The binder covers a largely hydrophobic stretch of β-strands, along with the loops at their edge, on a thioesterase superfamily protein from Coriobacteriia. It is a 63-residue minibinder with three helices. All structures and outcomes described here come from model predictions, and none has been measured in an experiment.

Target sequence: MTELSPKLIEGLMRNVPPLPDLEGRIEVRASDPGSVRYTIDVPESLSNYRGTVHGGTISLLLEIAAGMATYAHGVGNVALANATNFIRAVGVQRLNVSASTSHKGRSTAVVHCSIETEEGKLVAEATYTMFLFGPLDQQG

Starting binder: SDDAPVLRSYSPEQQEQMLAILEELLEFLEAKIKNNGDDSPDAKQAIRKVRDFIEEIKEVMSQ

Modelled complex:
Amino acid sequence: MTELSPKLIEGLMRNVPPLPDLEGRIEVRASDPGSVRYTIDVPESLSNYRGTVHGGTISLLLEIAAGMATYAHGVGNVALANATNFIRAVGVQRLNVSASTSHKGRSTAVVHCSIETEEGKLVAEATYTMFLFGPLDQQG
Amino acid sequence: SDDAPVLRSYSPEQQEQMLAILEELLEFLEAKIKNNGDDSPDAKQAIRKVRDFIEEIKEVMSQ
């Protein structure tokens, strides 16, 4: 288990797009090379009129985790493909989002991602194929 | 290479989408280097990796 330094957290958080609805809501909880877990307090603005979190929001959260897990390898990355399964509709709540690398080649990684409730119920899962294009630039 | 089996697991349509993503990434990286004058080893390596991977996808697609 790698200790979460402020510099590591700052780097991981660069994978979060600068959307107002996400500001201040994502917190990295754990990370090791090729893996991450973060929580999000989902705002009501990201729910549909029936009170469930939009599928597009779920997909965004999964991709963020895939990017963070890949960033944790120390490489620049971009998502190439994914397969996502929506398992359980949920209302506004805190969600646990996790990703771990199941395979890492020279130029690709396969990253498994999941979202769970705090009670451990599976909300969604995905497999991402990431392209890896080199060491991360400093302040590019 | 150890990436080819991953690429072969995708449909031809998905492979074309991957190629399009990588070609746009290549254009972005090349423009960033040209406009900012960034000729660092890391920037050059990223360009080479993207070009090499594009060729690998094309090779898989031709099979």
């Amino acid at each position: 288990m790698t200790e979460l330094s402020p510099k590591l957290i700052e780097g991981l958080m660069r994978n979060v797009p600068p959307l107002p609805d996400l500001e201040g809501r994502i917190e990295v909880r754990a990370s090791d090379p090729g893996s991450v877990r973060y929580t999000i307090d989902v705002p009501e603005s990201l729910s549909n009129y029936r009170g469930t979190v939009h599928g597009g929001t779920i997909s965004l959260l999964l991709e963020i985790a895939a990017g963070m897990a890949t960033y944790a390898h120390g490489v620049g990355n971009v998502a190439l493909a994914n397969a996502t399964n929506f398992i359980r509709a949920v209302g506004v709540q805190r969600l646990n989002v996790s990703a771990s690398t199941s395979h890492k080649g020279r130029s690709t990684a396969v990253v498994h991602c999941s979202i769970e409730t705090e009670e451990g119920k599976l909300v969604a899962e995905a497999t991402y194929t990431m392209f890896l294009f080199g060491p991360l630039d400093q302040q590019g | 290479s150890d990436d080819a089996p991953v690429l072969r697991s995708y449909s031809p349509e998905q492979q074309e989408q991957m190629l399009a993503i990588l070609e746009e990434l290549l254009e972005f990286l090349e423009a960033k280097i040209k406009n900012n004058g960034d000729d660092s080893p890391d920037a050059k390596q990223a360009i080479r990796k993207v070009r090499d991977f594009i060729e690998e996808i094309k090779e898989v697609m031709s099979q």

Each variant is made from the baseline, meaning the best design so far, and is compared with it.

## Positions 3 and 50

What does Asp3Gln/Val50Trp, spanning the binder's first and third helices, do to the starting design? The variant underperforms by a wide margin in silico. In the baseline, Asp3 hydrogen-bonds to the backbone of the target's Ser107 and Thr108 and to the Thr108 side chain, while Val50 rests against the target's Phe131.

The variant cannot be placed on the target with confidence, so its contacts are unknown. Glutamine may disturb the hydrogen bonds, or tryptophan may be too bulky, but the two effects cannot be separated. Neither edit is kept.

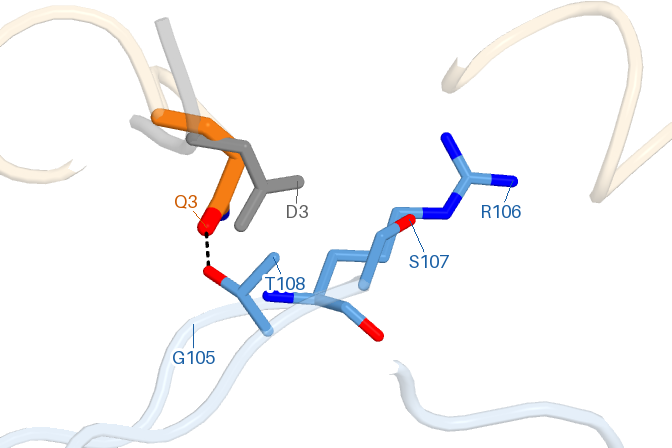
Asp3Gln is shown near the target's Arg106, Ser107 and Thr108, with the old side chain gray, the new one orange and target residues blue. These views use one predicted model apiece and draw its polar contacts as dashes; some don't hold up in repeat predictions, and the text doesn't count them.

## Position 22

How does Leu22Val, in the second helix, compare? The modelled interface improves, and this variant becomes the baseline. Leucine touches the target's Leu80 and Phe131, whereas valine reaches only Phe131. The lost contact does not explain the gain, though a shorter hydrophobic side chain may let the helix settle more comfortably against the strands.

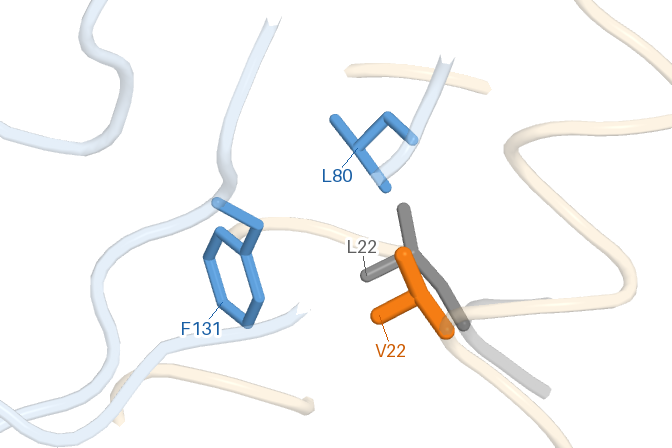
Leu22Val is shown with the target's Leu80 and Phe131.

## Position 49

Does Lys49Arg, in the third helix, make a difference? Predicted binding is about the same, so lysine stays. Lys49 hydrogen-bonds to the backbone of the target's Arg106 and lies against Ser107 and Phe133. Arginine keeps the Arg106 bond and the Phe133 contact, gives up Ser107 and adds a bond to the Leu132 backbone. It also brings its positive charge close to that of Arg106, which may offset the extra bond.

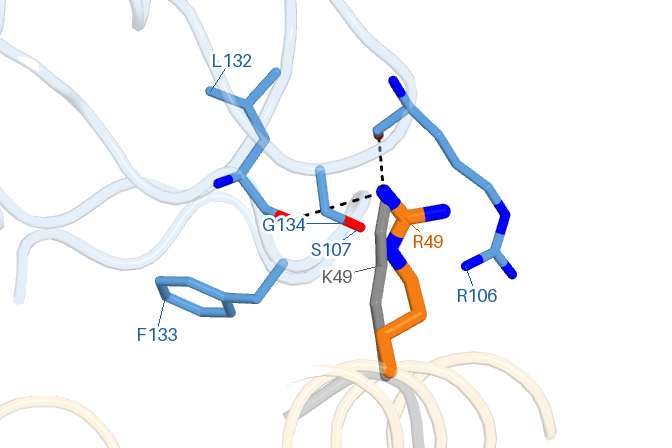
Lys49Arg is shown with the target's Arg106, Ser107, Leu132 and Phe133.

## Position 62

What comes of Ser62Ala, near the binder's C-terminus? The variant performs much like the baseline in silico and is not kept. Neither serine nor alanine makes lasting contact with the target, so removing the hydroxyl presumably leaves the interface with little to respond to.

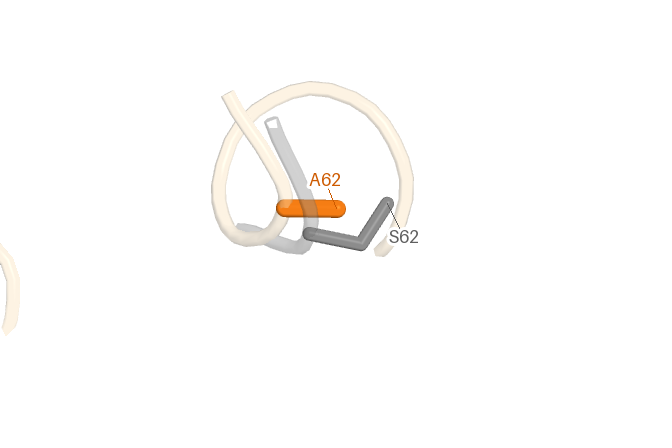
Ser62Ala is shown with no target residue near enough to draw.

## Position 46

What happens with Ala46Ile, in the third helix? The modelled interface holds level, and alanine remains. Ala46 only grazes the target's Phe133, and the larger isoleucine merely brushes Phe133, Gly134 and Pro135. Elsewhere, the binder's Val6 gains a contact with the target's Val110 while the binder's Asp42 loses one with Pro135. The extra bulk seems to be tolerated without finding a snug fit.

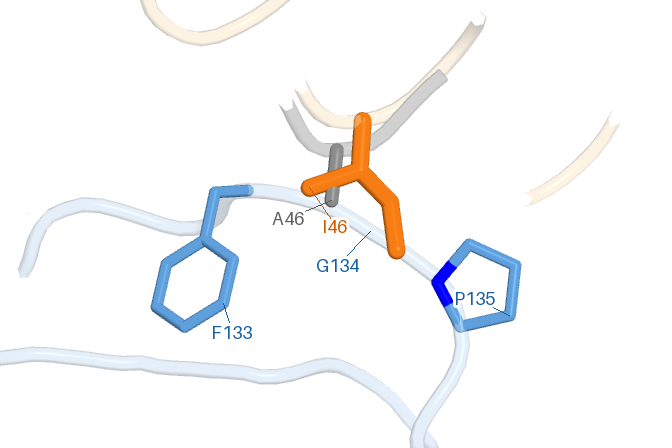
Ala46Ile is shown with the target's Phe133, Gly134 and Pro135.

## Position 49 with a ring

How does Lys49Trp fare? It is predicted to bind more weakly and is set aside. Tryptophan gives up lysine's bond to the Arg106 backbone, but lies against the target's Arg106, Phe131 and Phe133 and hydrogen-bonds to Ser107 and the Leu132 backbone. The binder's Asp3 and Val6 also gain contacts.

However, the binder's Leu29 and Val50 lose touch with Phe133, and Asp42 with Pro135. The rigid ring may make its own contacts by displacing its neighbours, which a flexible lysine or arginine could avoid.

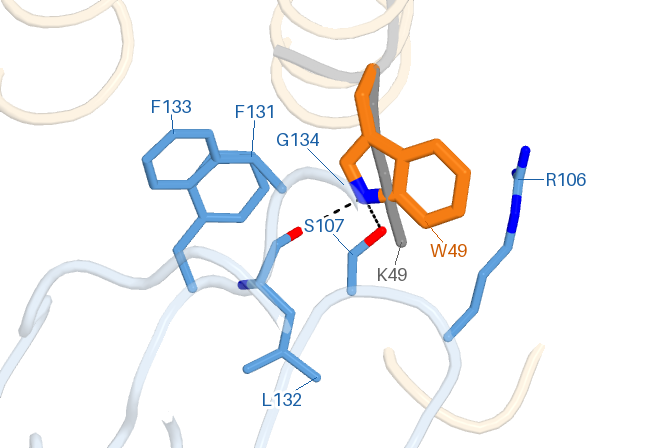
Lys49Trp is shown with the target's Arg106, Ser107, Phe131, Leu132 and Phe133.

## Position 18

What is the effect of Met18Leu, in the second helix? The modelled interface deteriorates sharply, so methionine stays. Met18 rests on the target's Leu80, and with leucine no reliable arrangement of the complex emerges. The two side chains are similar in size and both hydrophobic, which suggests that methionine's unbranched, flexible shape is what suits this spot.

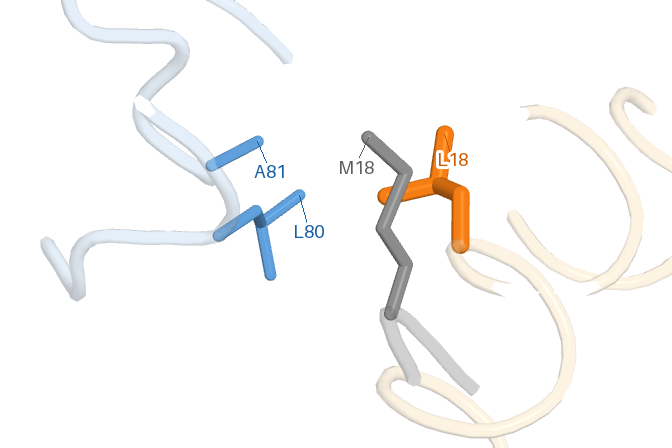
Met18Leu is shown with the target's Leu80 and Ala81.

## Position 21

Where does Ile21Asp, one turn along the same helix, leave the design? It underperforms in silico and is dropped. Ile21 nestles against the target's Val78 and Leu80, whereas aspartate keeps no stable contact. A short, charged side chain favors water and is probably a poor partner for these two nonpolar residues.

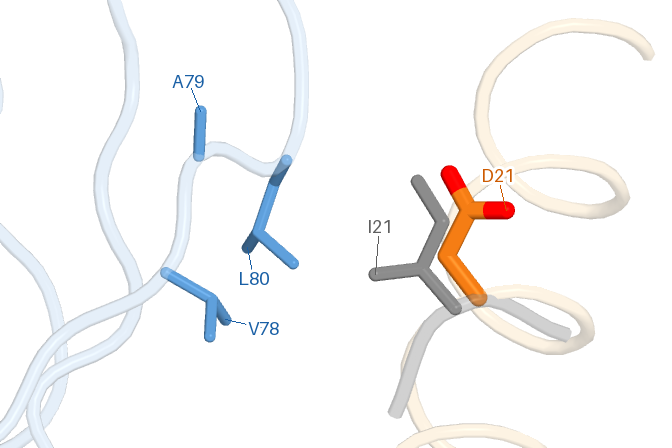
Ile21Asp is shown with the target's Val78, Ala79 and Leu80.

## Position 50

What does Val50Ala bring to the third helix? This variant is predicted to bind more tightly and becomes the baseline, now carrying Val22 and Ala50. Valine touches the target's Phe131 and Phe133, while alanine touches only Phe131, and the binder's Leu29 also comes away from Phe133.

The contacts alone do not account for the gain. Alanine favors a helix more than valine does, and its small size may allow a closer approach to Phe131.

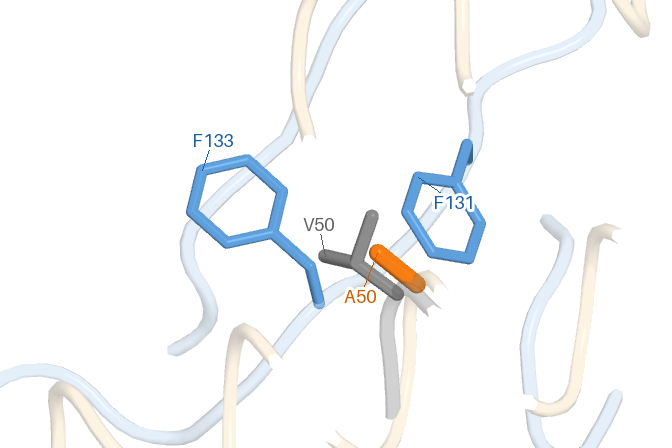
Val50Ala is shown with the target's Phe131 and Phe133.

## Position 50 with proline

How does the design respond to Ala50Pro? It underperforms severely in silico, and Ala50 is retained. Proline still meets the target's Phe131, but the binder's Ala46 loses its contact with Phe133. Proline lacks the amide hydrogen that would bond to residue 46 one turn earlier, so it probably distorts the helix where it faces the target.

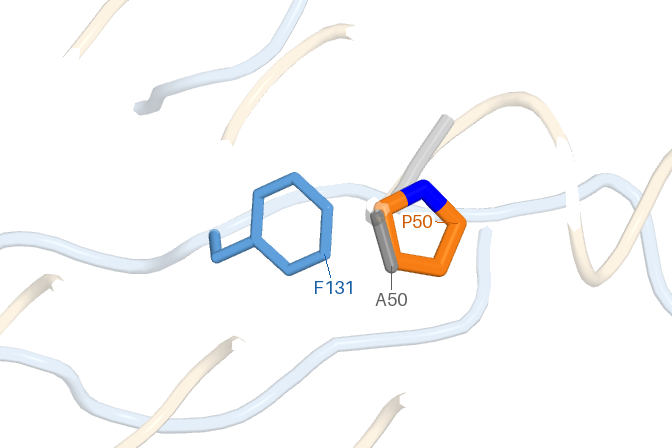
Ala50Pro is shown with the target's Phe131.

## Positions 29 and 50

What follows from Leu29Phe/Ala50Ser, in the second and third helices? The variant outperforms the baseline in silico, and both edits are carried forward. Leu29 has no consistent contact in the baseline, whereas phenylalanine reaches the target's Phe133. Serine stays against Phe131, as alanine does. The binder's Lys49 trades its bond to the backbone of the target's Leu132 for one to Ser107, and the binder's Ala46 leaves Phe133.

The new pairing of aromatic rings is a plausible source of the gain, but neither edit is tested alone, so neither can take the credit.

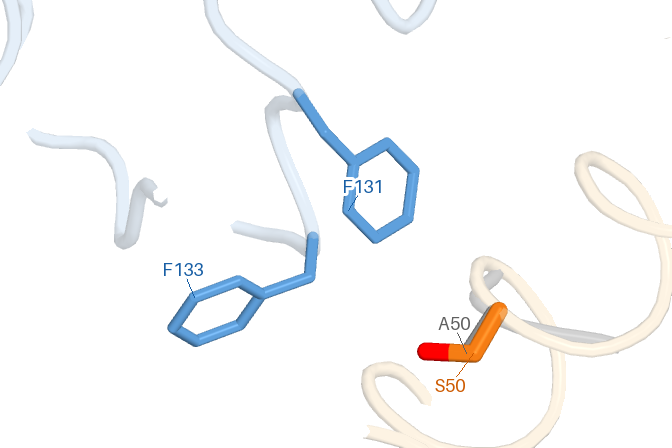
Ala50Ser is shown with the target's Phe131 and Phe133.

## Position 49 revisited

Does Lys49Arg behave differently on this baseline? Again the modelled interface is essentially unchanged, and lysine is kept. Both residues bond to the target's Arg106 backbone and lie against Phe133, though arginine lacks lysine's bond to Ser107. Either long, flexible, positive side chain appears able to fill the role.

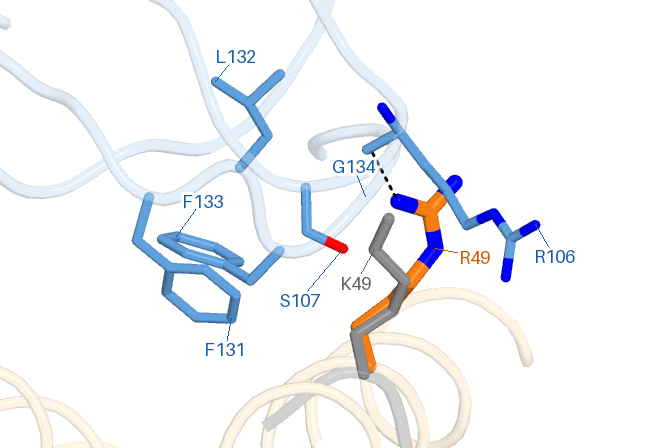
Lys49Arg is shown with the target's Arg106, Ser107, Phe131 and Phe133.

## Position 46 with an acid

What about Ala46Glu? Weaker binding is predicted, so the baseline stands. Glutamate presses on the target's Phe133, which alanine only skims, and the binder's Asp2 gains a backbone hydrogen bond to the target's His103. Since isoleucine is tolerated here, size is unlikely to be the whole problem. More probably, a negative charge is costly beside the aromatic ring.

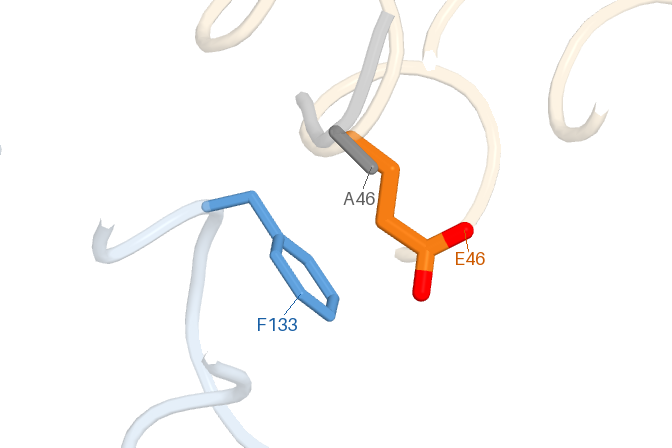
Ala46Glu is shown with the target's Phe133.

## Position 45

And what does Gln45Glu, the neighbouring edit, do? The modelled interface improves, and Glu45 joins the baseline. Glutamine lies against the target's Pro135, while glutamate only lightly touches Phe133, Gly134 and Pro135. The gains appear elsewhere: the binder's Phe29 reaches the target's Leu136, and Ala46 settles against Phe133 and Leu136.

A looser contact at position 45 may let this target loop sit closer to the binder's nonpolar residues. Glutamate could also steady the helix by pairing with Lys49 one turn away.

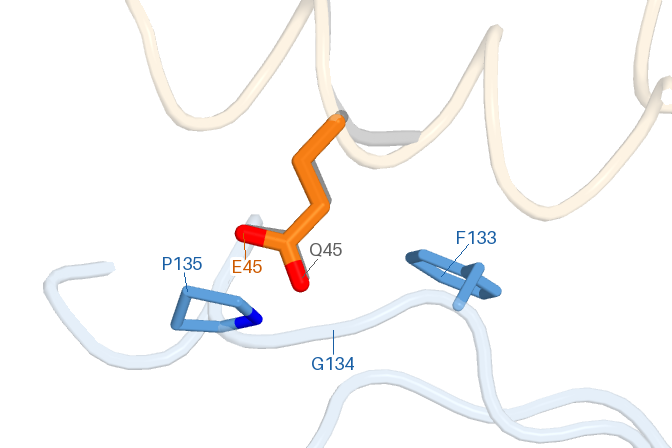
Gln45Glu is shown with the target's Phe133, Gly134 and Pro135.

## Positions 18 and 46

How does Met18Ala/Ala46Arg turn out? It is predicted to bind far more weakly, and neither edit is adopted. Ala18 still touches the target's Leu80, though with a much smaller side chain. Arg46 keeps alanine's contact with Phe133 and replaces its packing against Leu136 with hydrogen bonds to the Pro135 and Leu136 backbone. The binder's Phe29 loses Leu136, and Ser50 loses Phe131. This variant alone cannot show which edit does the damage.

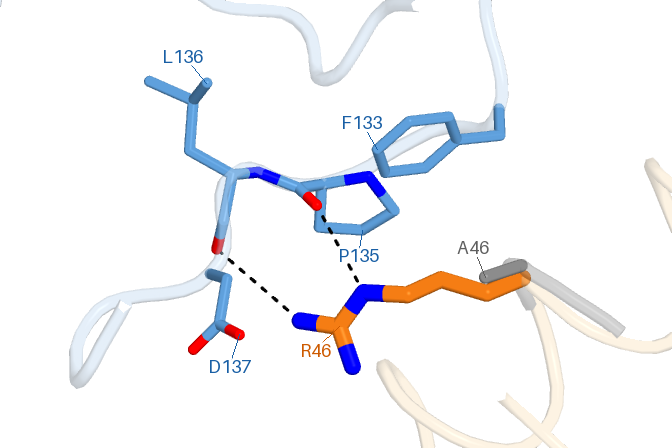
Ala46Arg is shown with the target's Phe133, Pro135, Leu136 and Asp137.

## Position 18 with alanine

What does Met18Ala do by itself? The modelled interface deteriorates greatly, and Met18 remains. Alanine still contacts the target's Leu80, but a methyl group presumably covers much less of it. This edit is enough to cause a large loss, so the preceding result says little about Arg46. Together with Met18Leu, it suggests that the site needs both methionine's reach and its shape.

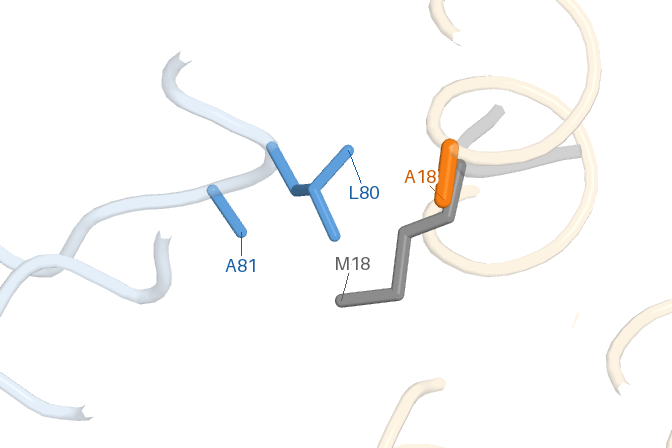
Met18Ala is shown with the target's Leu80 and Ala81.

## The resulting design

The best design overall carries Leu22Val/Leu29Phe/Gln45Glu/Val50Ser. It far outperforms the starting binder in silico, and its interface is predicted with confidence.

Final binder: SDDAPVLRSYSPEQQEQMLAIVEELLEFFEAKIKNNGDDSPDAKEAIRKSRDFIEEIKEVMSQ

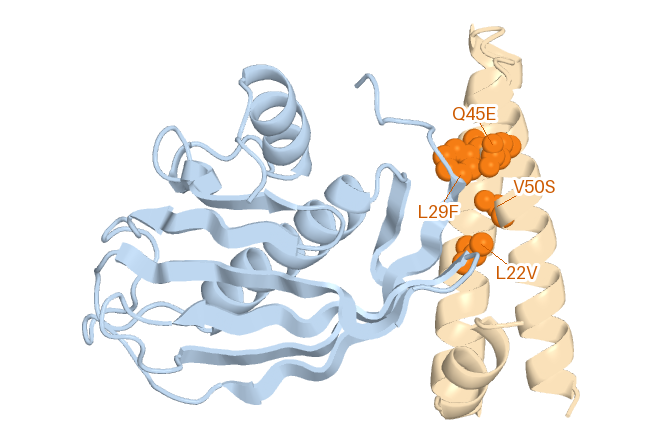
The whole final complex is shown with the target pale blue, the binder pale orange and the side chains that differ from the start as orange spheres.

## What this target wants

The predictions favor nonpolar cover over the target's Leu80, Phe131 and Phe133. On the binder, that means methionine at 18 and a hydrophobic residue such as isoleucine at 21, both against Leu80. Leu25 and Phe53 also span this patch, though neither is varied. Compact residues are favored against Phe131: valine at 22, and alanine or serine at 50. Phe29, which arrives together with Ser50, joins Ala46 in covering Phe133 and Leu136, and glutamate is preferred to glutamine at 45.

Polar contacts line the edge. The binder's Asp3 bonds to the target's Ser107 and Thr108, and its Tyr10 to Thr129, though neither is tested alone. Lysine or arginine at 49 reaches the Arg106 backbone.

The models argue against leucine or alanine at 18, aspartate at 21, glutamate at 46, tryptophan at 49 and proline at 50. They favor side chains that fit alongside their neighbours, even when a larger one would touch more of the target.